Interviewer: The target is a CUB-like domain-containing protein from Caenorhabditis.

Its sequence: MLIAPTEISSADGPCTWQLVTPGAYPISIYFVEMANETTVELYDENMQLSQEIKEGGLSFDAKTNILNVAHDGVGSFKAVVKAQTYHD

The starting nanobody, numbered sequentially along its chain: QVQLVESGGGLVQVGGSLRLSCVVSGSDSLGLFMGWYRQAPGKRREMVADIRRSGRTNYAGSVKGRFTISRDNAKKTSYLQMNNVKPEDTGVYYCRLLNLGDYWGQGTQVTVSS

In silico complex, binder last:
């Protein structure tokens, strides 16, 4: 069984997350909401910057089962996280 | 066992410069976020500057243009260059690491004298 969908959101201040699925399924993250001044940084398993997300409605598909997320506490966001599984 | 050790604090004259360093030990990486915070007597601890691994930075309005934060990932060190210091910059300066945990140094005193 892979990761069930998880939700992460902005906090009062800076926060980082390391998102991991058990097994090999890569991670997807979808940004449901994001305030105008908000930037969320997505880093790969080697801590190399993969993407900056600055508006809601965007998604990112990681290449591996590890995705690092950083937010500096400026603005706000809400995102849904899930494993990239196929459906039959 | 993650430890943050600040150095470089001390007495500095108004208009002078000072460079603070924060060395991280007990971690395999410097993580995604390093920050510098300060606390004056009787006040809450406030953000001064922060820097992500990407190099993206934020500064408190009161220090923009005077302070510069940087990081050296290979040396596991964050720096705060303080230029044109003012009396209101007096306080204890703390470095902060956000990795899998939230870690703080013990602080280093900066005193701006006229």
């Amino acid at each position: 069984m892979l990761i069930a969908p998880t939700e992460i959101s902005s906090a009062d201040g800076p926060c980082t997350w390391q998102l991991v699925t058990p097994g090999a399924y890569p991670i997807s993250i979808y940004f449901v909401e994001m305030a105008n001044e908000t930037t969320v940084e997505l880093y790969d398993e080697n801590m190399q910057l993969s993407q900056e997300i600055k508006e809601g409605g965007l998604s990112f598909d990681a290449k591996t089962n590890i995705l690092n997320v950083a937010h500096d506490g400026v603005g706000s966001f809400k995102a849904v996280v899930k494993a990239q599984t196929y459906h039959d | 066992q993650v430890q943050l050790v600040e150095s470089g604090g001390g007495l500095v004259q108004v208009g002078g410069s000072l460079r603070l360093s924060c060395v991280v030990s007990g971690s395999d990486s410097l993580g995604l976020f390093m920050g510098w915070y300060r606390q004056a007597p009787g006040k809450r601890r406030e953000m001064v500057a922060d820097i992500r691994r990407s190099g993206r930075t934020n500064y408190a309005g009161s220090v923009k243009g005077r302070f510069t934060i940087s990081r050296d990932n290979a040396k596991k060190t964050s720096y705060l260059q303080m230029n044109n210091v003012k009396p209101e910059d007096t306080g204890v300066y703390y470095c902060r690491l956000l990795n899998l945990g939230d870690y703080w140094g013990q602080g280093t005193q900066v005193t701006v004298s006229s």

Designer: All structures and effects on binding here come from a structure prediction model, so they are plausible estimates rather than measurements.

Interviewer: The first mutant combines Arg52Ser in the binder's CDR2 loop with Leu100Thr in CDR3. What do the original residues touch, and what happens?

Designer: Arg52 forms salt bridges with the target's Glu41 and Asp72, and Leu100 rests against its Gln18. Predicted binding is greatly improved, and both mutations enter the running best. Ser52 hydrogen-bonds to Glu41, while Thr100 only grazes Gln18. The binder's Phe33 also gains contacts with target Thr16, Ala70 and His71. Removing the bulky arginine may let Phe33 settle closer, though neither mutation can be credited alone.

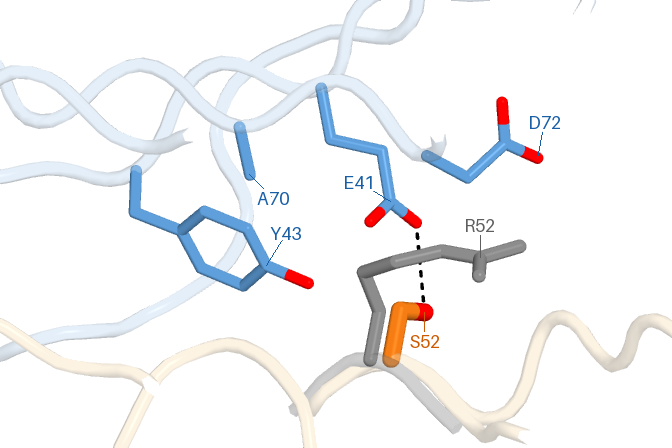
Arg52Ser beside target Glu41, Tyr43, Ala70 and Asp72, with the old side chain gray, the new one orange and target residues blue. Here and below, any dashes link polar atoms that lie close in one sampled model; the text counts only contacts that most of the models share.

Interviewer: What about Arg96His, in CDR3?

Designer: Arg96 only brushes the target's Pro14. The mutation is predicted to weaken binding greatly. His96 makes no persistent contact with the target, but losing so light a touch does not explain so large an effect.

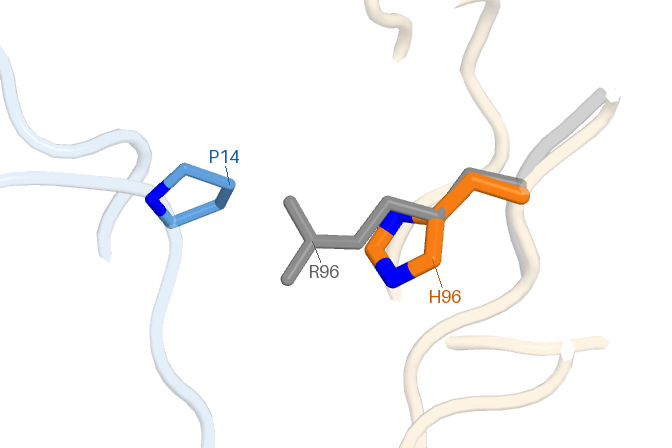
Arg96His with the target's Pro14.

Interviewer: How does Arg53Leu, in CDR2, fare?

Designer: Arg53 lies against target Tyr43 and Met47 and hydrogen-bonds to the Met47 backbone. The change is computed to be favorable, so Leu53 joins Ser52 and Thr100 in the running best. Leucine gives up the hydrogen bond but still touches both residues. An aromatic ring and a methionine offer a largely nonpolar surface, which probably suits leucine better than a charged group that is costly to withdraw from water.

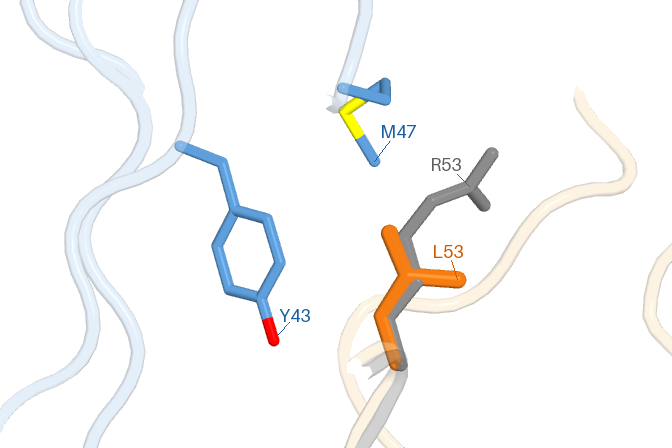
Arg53Leu with the target's Tyr43 and Met47.

Interviewer: What happens with Leu30Phe and Leu32Glu together in CDR1?

Designer: Leu30 just reaches the target's Met47, while Leu32 nestles among its Thr16, Tyr43, Met47 and Ala70. Predicted binding is sharply reduced. Phe30 has no lasting contact, Glu32 loses Tyr43, and the binder's Thr100 loses the packing against target Gln18 that it has in the running best. A charge in a mostly nonpolar patch is a likely cause, although Phe30 may contribute.

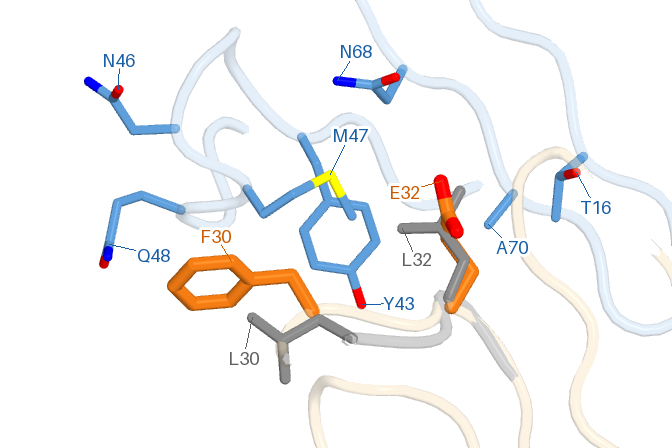
Leu32Glu and Leu30Phe with target residues including Thr16, Tyr43, Met47 and Ala70.

Interviewer: And Leu32Gly paired with Leu98Ile in CDR3?

Designer: Leu32 fills that same patch, and Leu98 lies along target Pro14, Cys15 and Thr16. This pair is computed to be highly unfavorable. No reliable bound arrangement emerges, so there are no new contacts to describe. Glycine removes a side chain and loosens the backbone, while isoleucine branches closer to the backbone than leucine does. Either could spoil the fit.

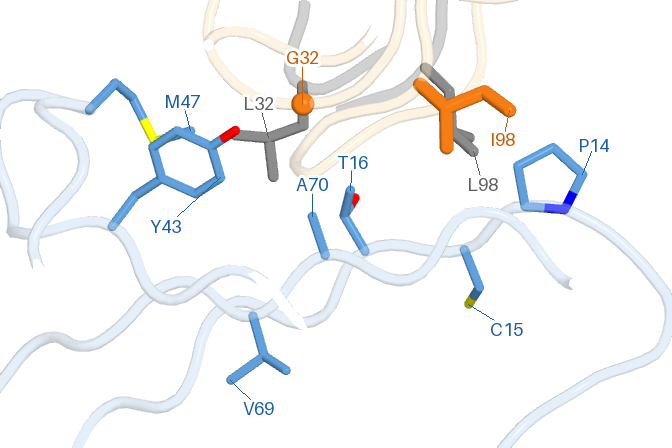
Leu32Gly and Leu98Ile with target residues including Pro14, Cys15, Thr16, Tyr43 and Met47.

Interviewer: The next mutant carries Arg96Ser and Asn99Leu, both in CDR3. What is the prediction?

Designer: Arg96 skims target Pro14, and Asn99 uses its backbone to hydrogen-bond to target Thr16. Binding is predicted to be much weaker, and the binder cannot be placed with confidence. Leucine could in principle keep a backbone hydrogen bond, so a change in loop shape from either mutation is one possible explanation.

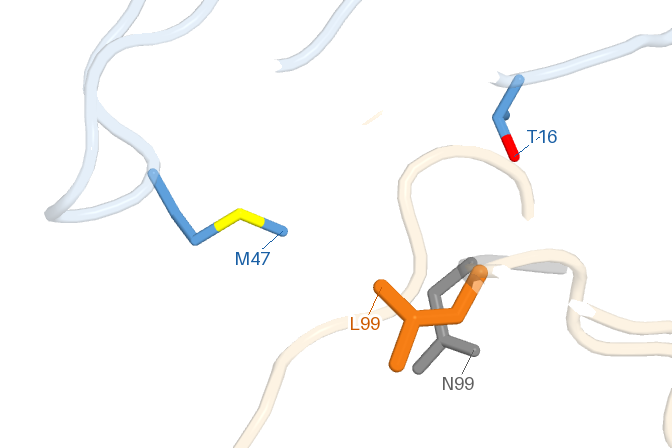
Asn99Leu with the target's Thr16 and Met47.

Interviewer: Back in CDR2, what does Arg56Ile do?

Designer: In the running best, Arg56 leans on the target's Thr39 and Glu41 and forms a salt bridge with its Asp72, while sitting near the positive charge of target Lys54. Predicted binding falls steeply. Ile56 retains only the contact with Glu41. Losing the salt bridge and the reach to Thr39 seems to outweigh any relief from charge repulsion.

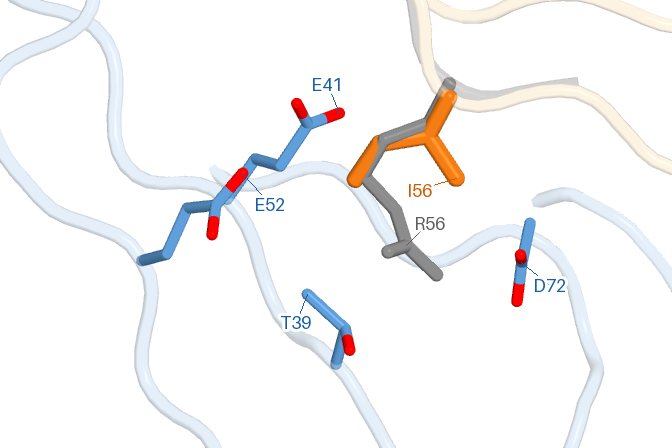
Arg56Ile with the target's Thr39, Glu41, Glu52 and Asp72.

Interviewer: How about Leu53Arg with Ser54Asp in the same loop?

Designer: Leu53 covers target Tyr43 and Met47. The binder's Ser54 hydrogen-bonds to target Glu41, touches Tyr43 and bonds to it through the backbone. The combination is predicted to weaken binding severely, leaving no trustworthy model of the complex. It undoes the favorable leucine substitution and would put a negative charge beside Glu41, and both changes plausibly hurt.

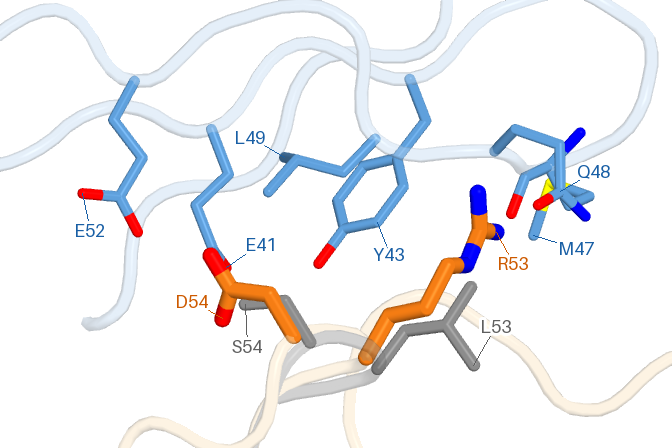
Leu53Arg and Ser54Asp laid onto the earlier design's pose, with target residues including Glu41, Tyr43 and Met47.

Interviewer: What comes of Arg96Phe?

Designer: The arginine has only its glancing contact with target Pro14. Phenylalanine is computed to be strongly unfavorable and, like histidine, finds no stable partner on the target. The contacts again leave the result unexplained. Arginine might help hold CDR3 in shape, but that is conjecture.

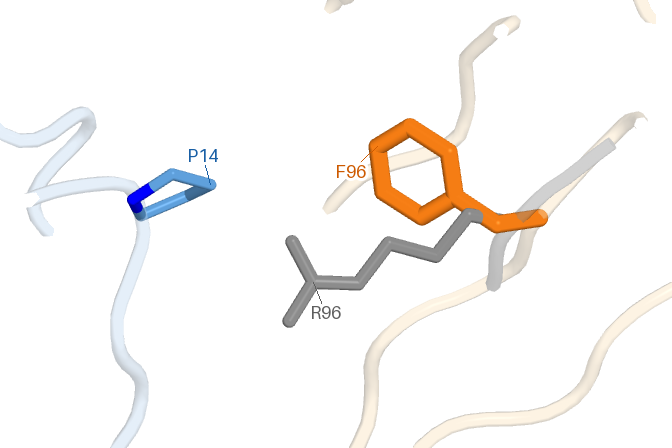
Arg96Phe with the target's Pro14.

Interviewer: And Arg56Thr?

Designer: This replaces the arginine that spans target Thr39, Glu41 and Asp72. Predicted binding is greatly reduced. Thr56 hydrogen-bonds to Glu41, and the binder's Ser54 gains a hydrogen bond to target Tyr43, but the salt bridge is gone. Since a polar and a nonpolar replacement both fare badly, arginine's length and charge are probably what matter.

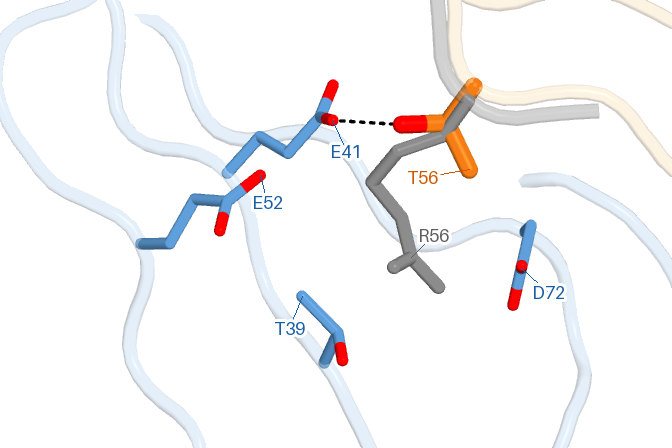
Arg56Thr with the target's Thr39, Glu41, Glu52 and Asp72.

Interviewer: What happens when Ser54Arg accompanies Arg96Met?

Designer: Ser54 engages target Glu41 and Tyr43, and Arg96 sits at the edge of target Pro14. The mutant is predicted to bind far more weakly. Arg54 forms salt bridges with the target's Glu41 and Glu52, reaches its Leu49 and keeps the backbone bond to Tyr43, while Met96 has no consistent contact. Given the single mutants at position 96, losing that arginine could account for the drop, so the effect of Arg54 itself remains unknown.

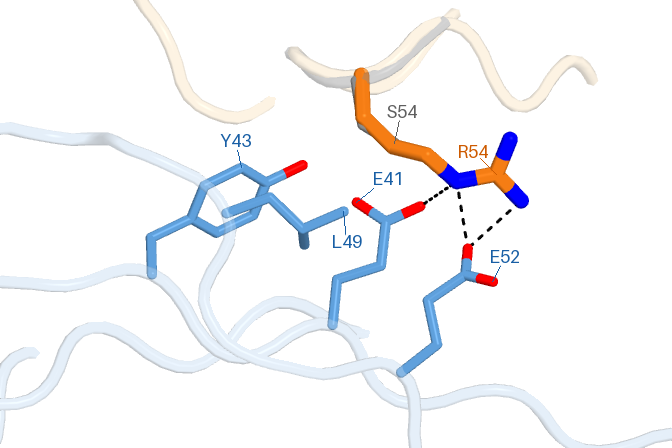
Ser54Arg with the target's Glu41, Tyr43, Leu49 and Glu52.

Interviewer: Turning to CDR1, how does Phe33Trp compare?

Designer: Phe33 sits against target Pro14, Thr16, Ala70, His71 and Asp72. The swap is computed to be very unfavorable. Tryptophan adds a hydrogen bond to the His71 backbone but loses contact with Thr16. Its larger ring system probably fits this site less well, and the new bond does not compensate.

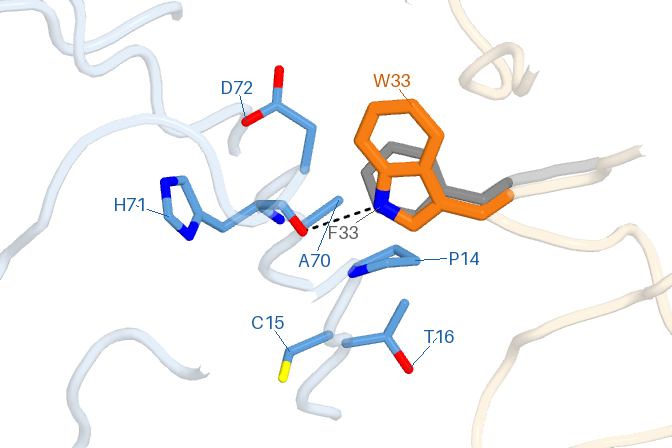
Phe33Trp with target residues including Pro14, Thr16, Ala70, His71 and Asp72.

Interviewer: And Phe33Trp together with Leu98Ala?

Designer: Phe33 and Leu98 both touch target Pro14 and Thr16, and Leu98 also meets Cys15. Predicted binding is far below the running best, and the binder's placement is uncertain. There is no sign that a smaller neighbor makes useful room for tryptophan. Alanine may simply take away more packing.

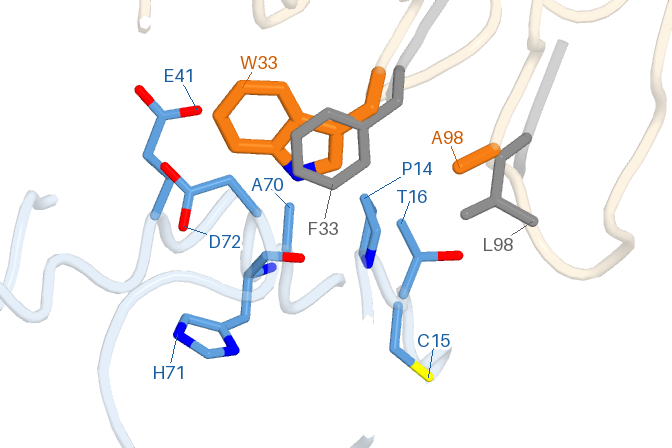
Phe33Trp and Leu98Ala with target residues including Pro14, Cys15, Thr16 and His71.

Interviewer: What does Asn58Pro do in CDR2?

Designer: Asn58 hydrogen-bonds to the target's Asp72. Proline is predicted to weaken binding by a wide margin. It still touches Asp72 but cannot donate a hydrogen bond, and it also constrains the backbone. Either could underlie the loss.

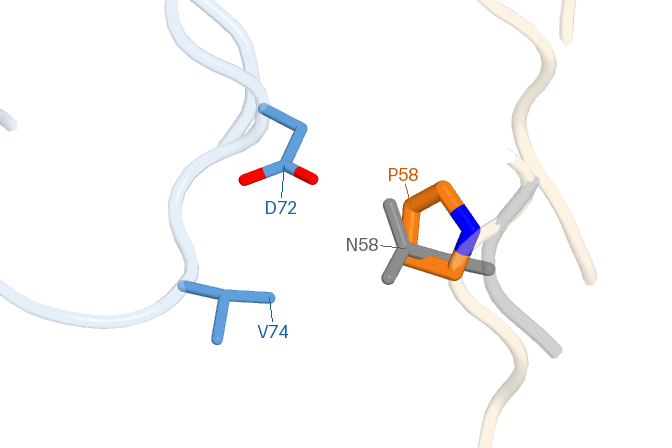
Asn58Pro with the target's Asp72 and Val74.

Interviewer: How about Ser54Thr with Asn58Tyr?

Designer: Ser54 bonds to target Glu41 and Tyr43, and Asn58 to target Asp72. Together the mutations are computed to be highly unfavorable, and no dependable binding geometry appears. Both new side chains can form hydrogen bonds, but both are bulkier, so crowding at either position is a reasonable guess.

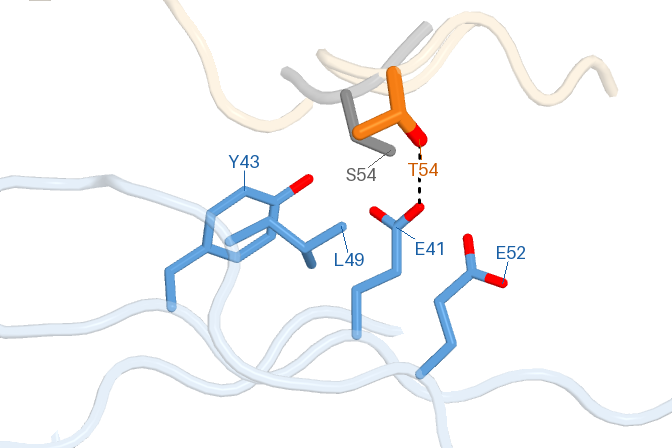
Ser54Thr with the target's Glu41, Tyr43, Leu49 and Glu52.

Interviewer: What is the prediction for Phe33Tyr?

Designer: Phe33 spans the target's Pro14 and Thr16 and the stretch from Ala70 to Asp72. Predicted binding is reduced, though less than with tryptophan. Tyrosine keeps all those contacts and adds hydrogen bonds to the backbones of His71 and Asp72, so the contacts alone do not explain the decline. Stripping water from its hydroxyl may cost more than the bonds return.

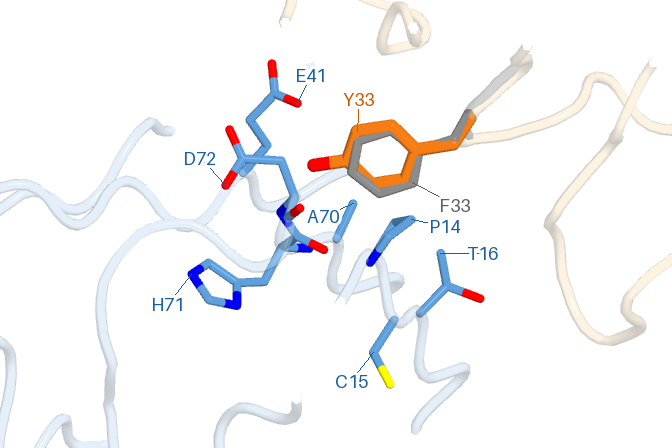
Phe33Tyr with target residues including Pro14, Thr16, Ala70, His71 and Asp72.

Interviewer: And Ser54Ala?

Designer: Ser54 offers its hydroxyl to target Glu41, alongside its packing and backbone bond with Tyr43. Predicted binding is essentially unchanged, and the running best keeps serine. Alanine loses the Glu41 bond, preserves both interactions with Tyr43 and picks up target Leu49. The hydroxyl appears dispensable, or the new nonpolar contact offsets its loss.

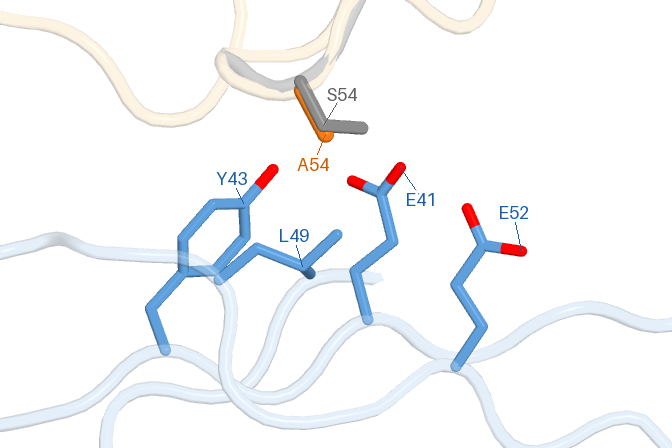
Ser54Ala with the target's Glu41, Tyr43, Leu49 and Glu52.

Interviewer: Which design is best overall?

Designer: The one carrying Arg52Ser, Arg53Leu and Leu100Thr. It is predicted to bind far better than the starting nanobody, with a confidently modelled interface.

Its sequence: QVQLVESGGGLVQVGGSLRLSCVVSGSDSLGLFMGWYRQAPGKRREMVADISLSGRTNYAGSVKGRFTISRDNAKKTSYLQMNNVKPEDTGVYYCRLLNTGDYWGQGTQVTVSS

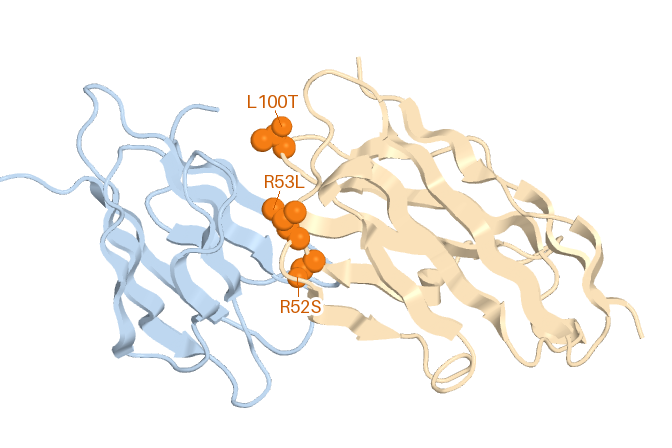
The whole final complex, with the target pale blue, the binder pale orange and the side chains that differ from the start as orange spheres.

Interviewer: What does this target want from a binder?

Designer: The predictions favor a close-fitting nonpolar core. The binder's Leu32 and Leu53 cover target Tyr43 and Met47, Leu98 lies along target Pro14 to Thr16, and Phe33 connects that stretch with Ala70 to Asp72. Phenylalanine is preferred over tyrosine and tryptophan at 33, and leucine over arginine at 53. The case for Leu32 and Leu98 is less direct, because they change only alongside other positions.

Around that core, the predictions favor hydrogen-bond donors and a well-placed positive charge facing the target's acidic Glu41 and Asp72: a small serine at 52, a long arginine at 56 and asparagine at 58. Position 54 accepts serine or alanine, both keeping the backbone bond to Tyr43. In CDR3, the Asn99 backbone bonds to target Thr16 and Thr100 meets target Gln18, though Thr100 and Ser52 are supported only as a pair.

The predictions argue against shortening Arg56, putting proline at 58 or replacing Arg96, however little it touches, and more tentatively against acidic residues at 32 or 54. They also caution against judging a mutation by its added hydrogen bonds or salt bridges, since several mutants gain these and still lose predicted binding.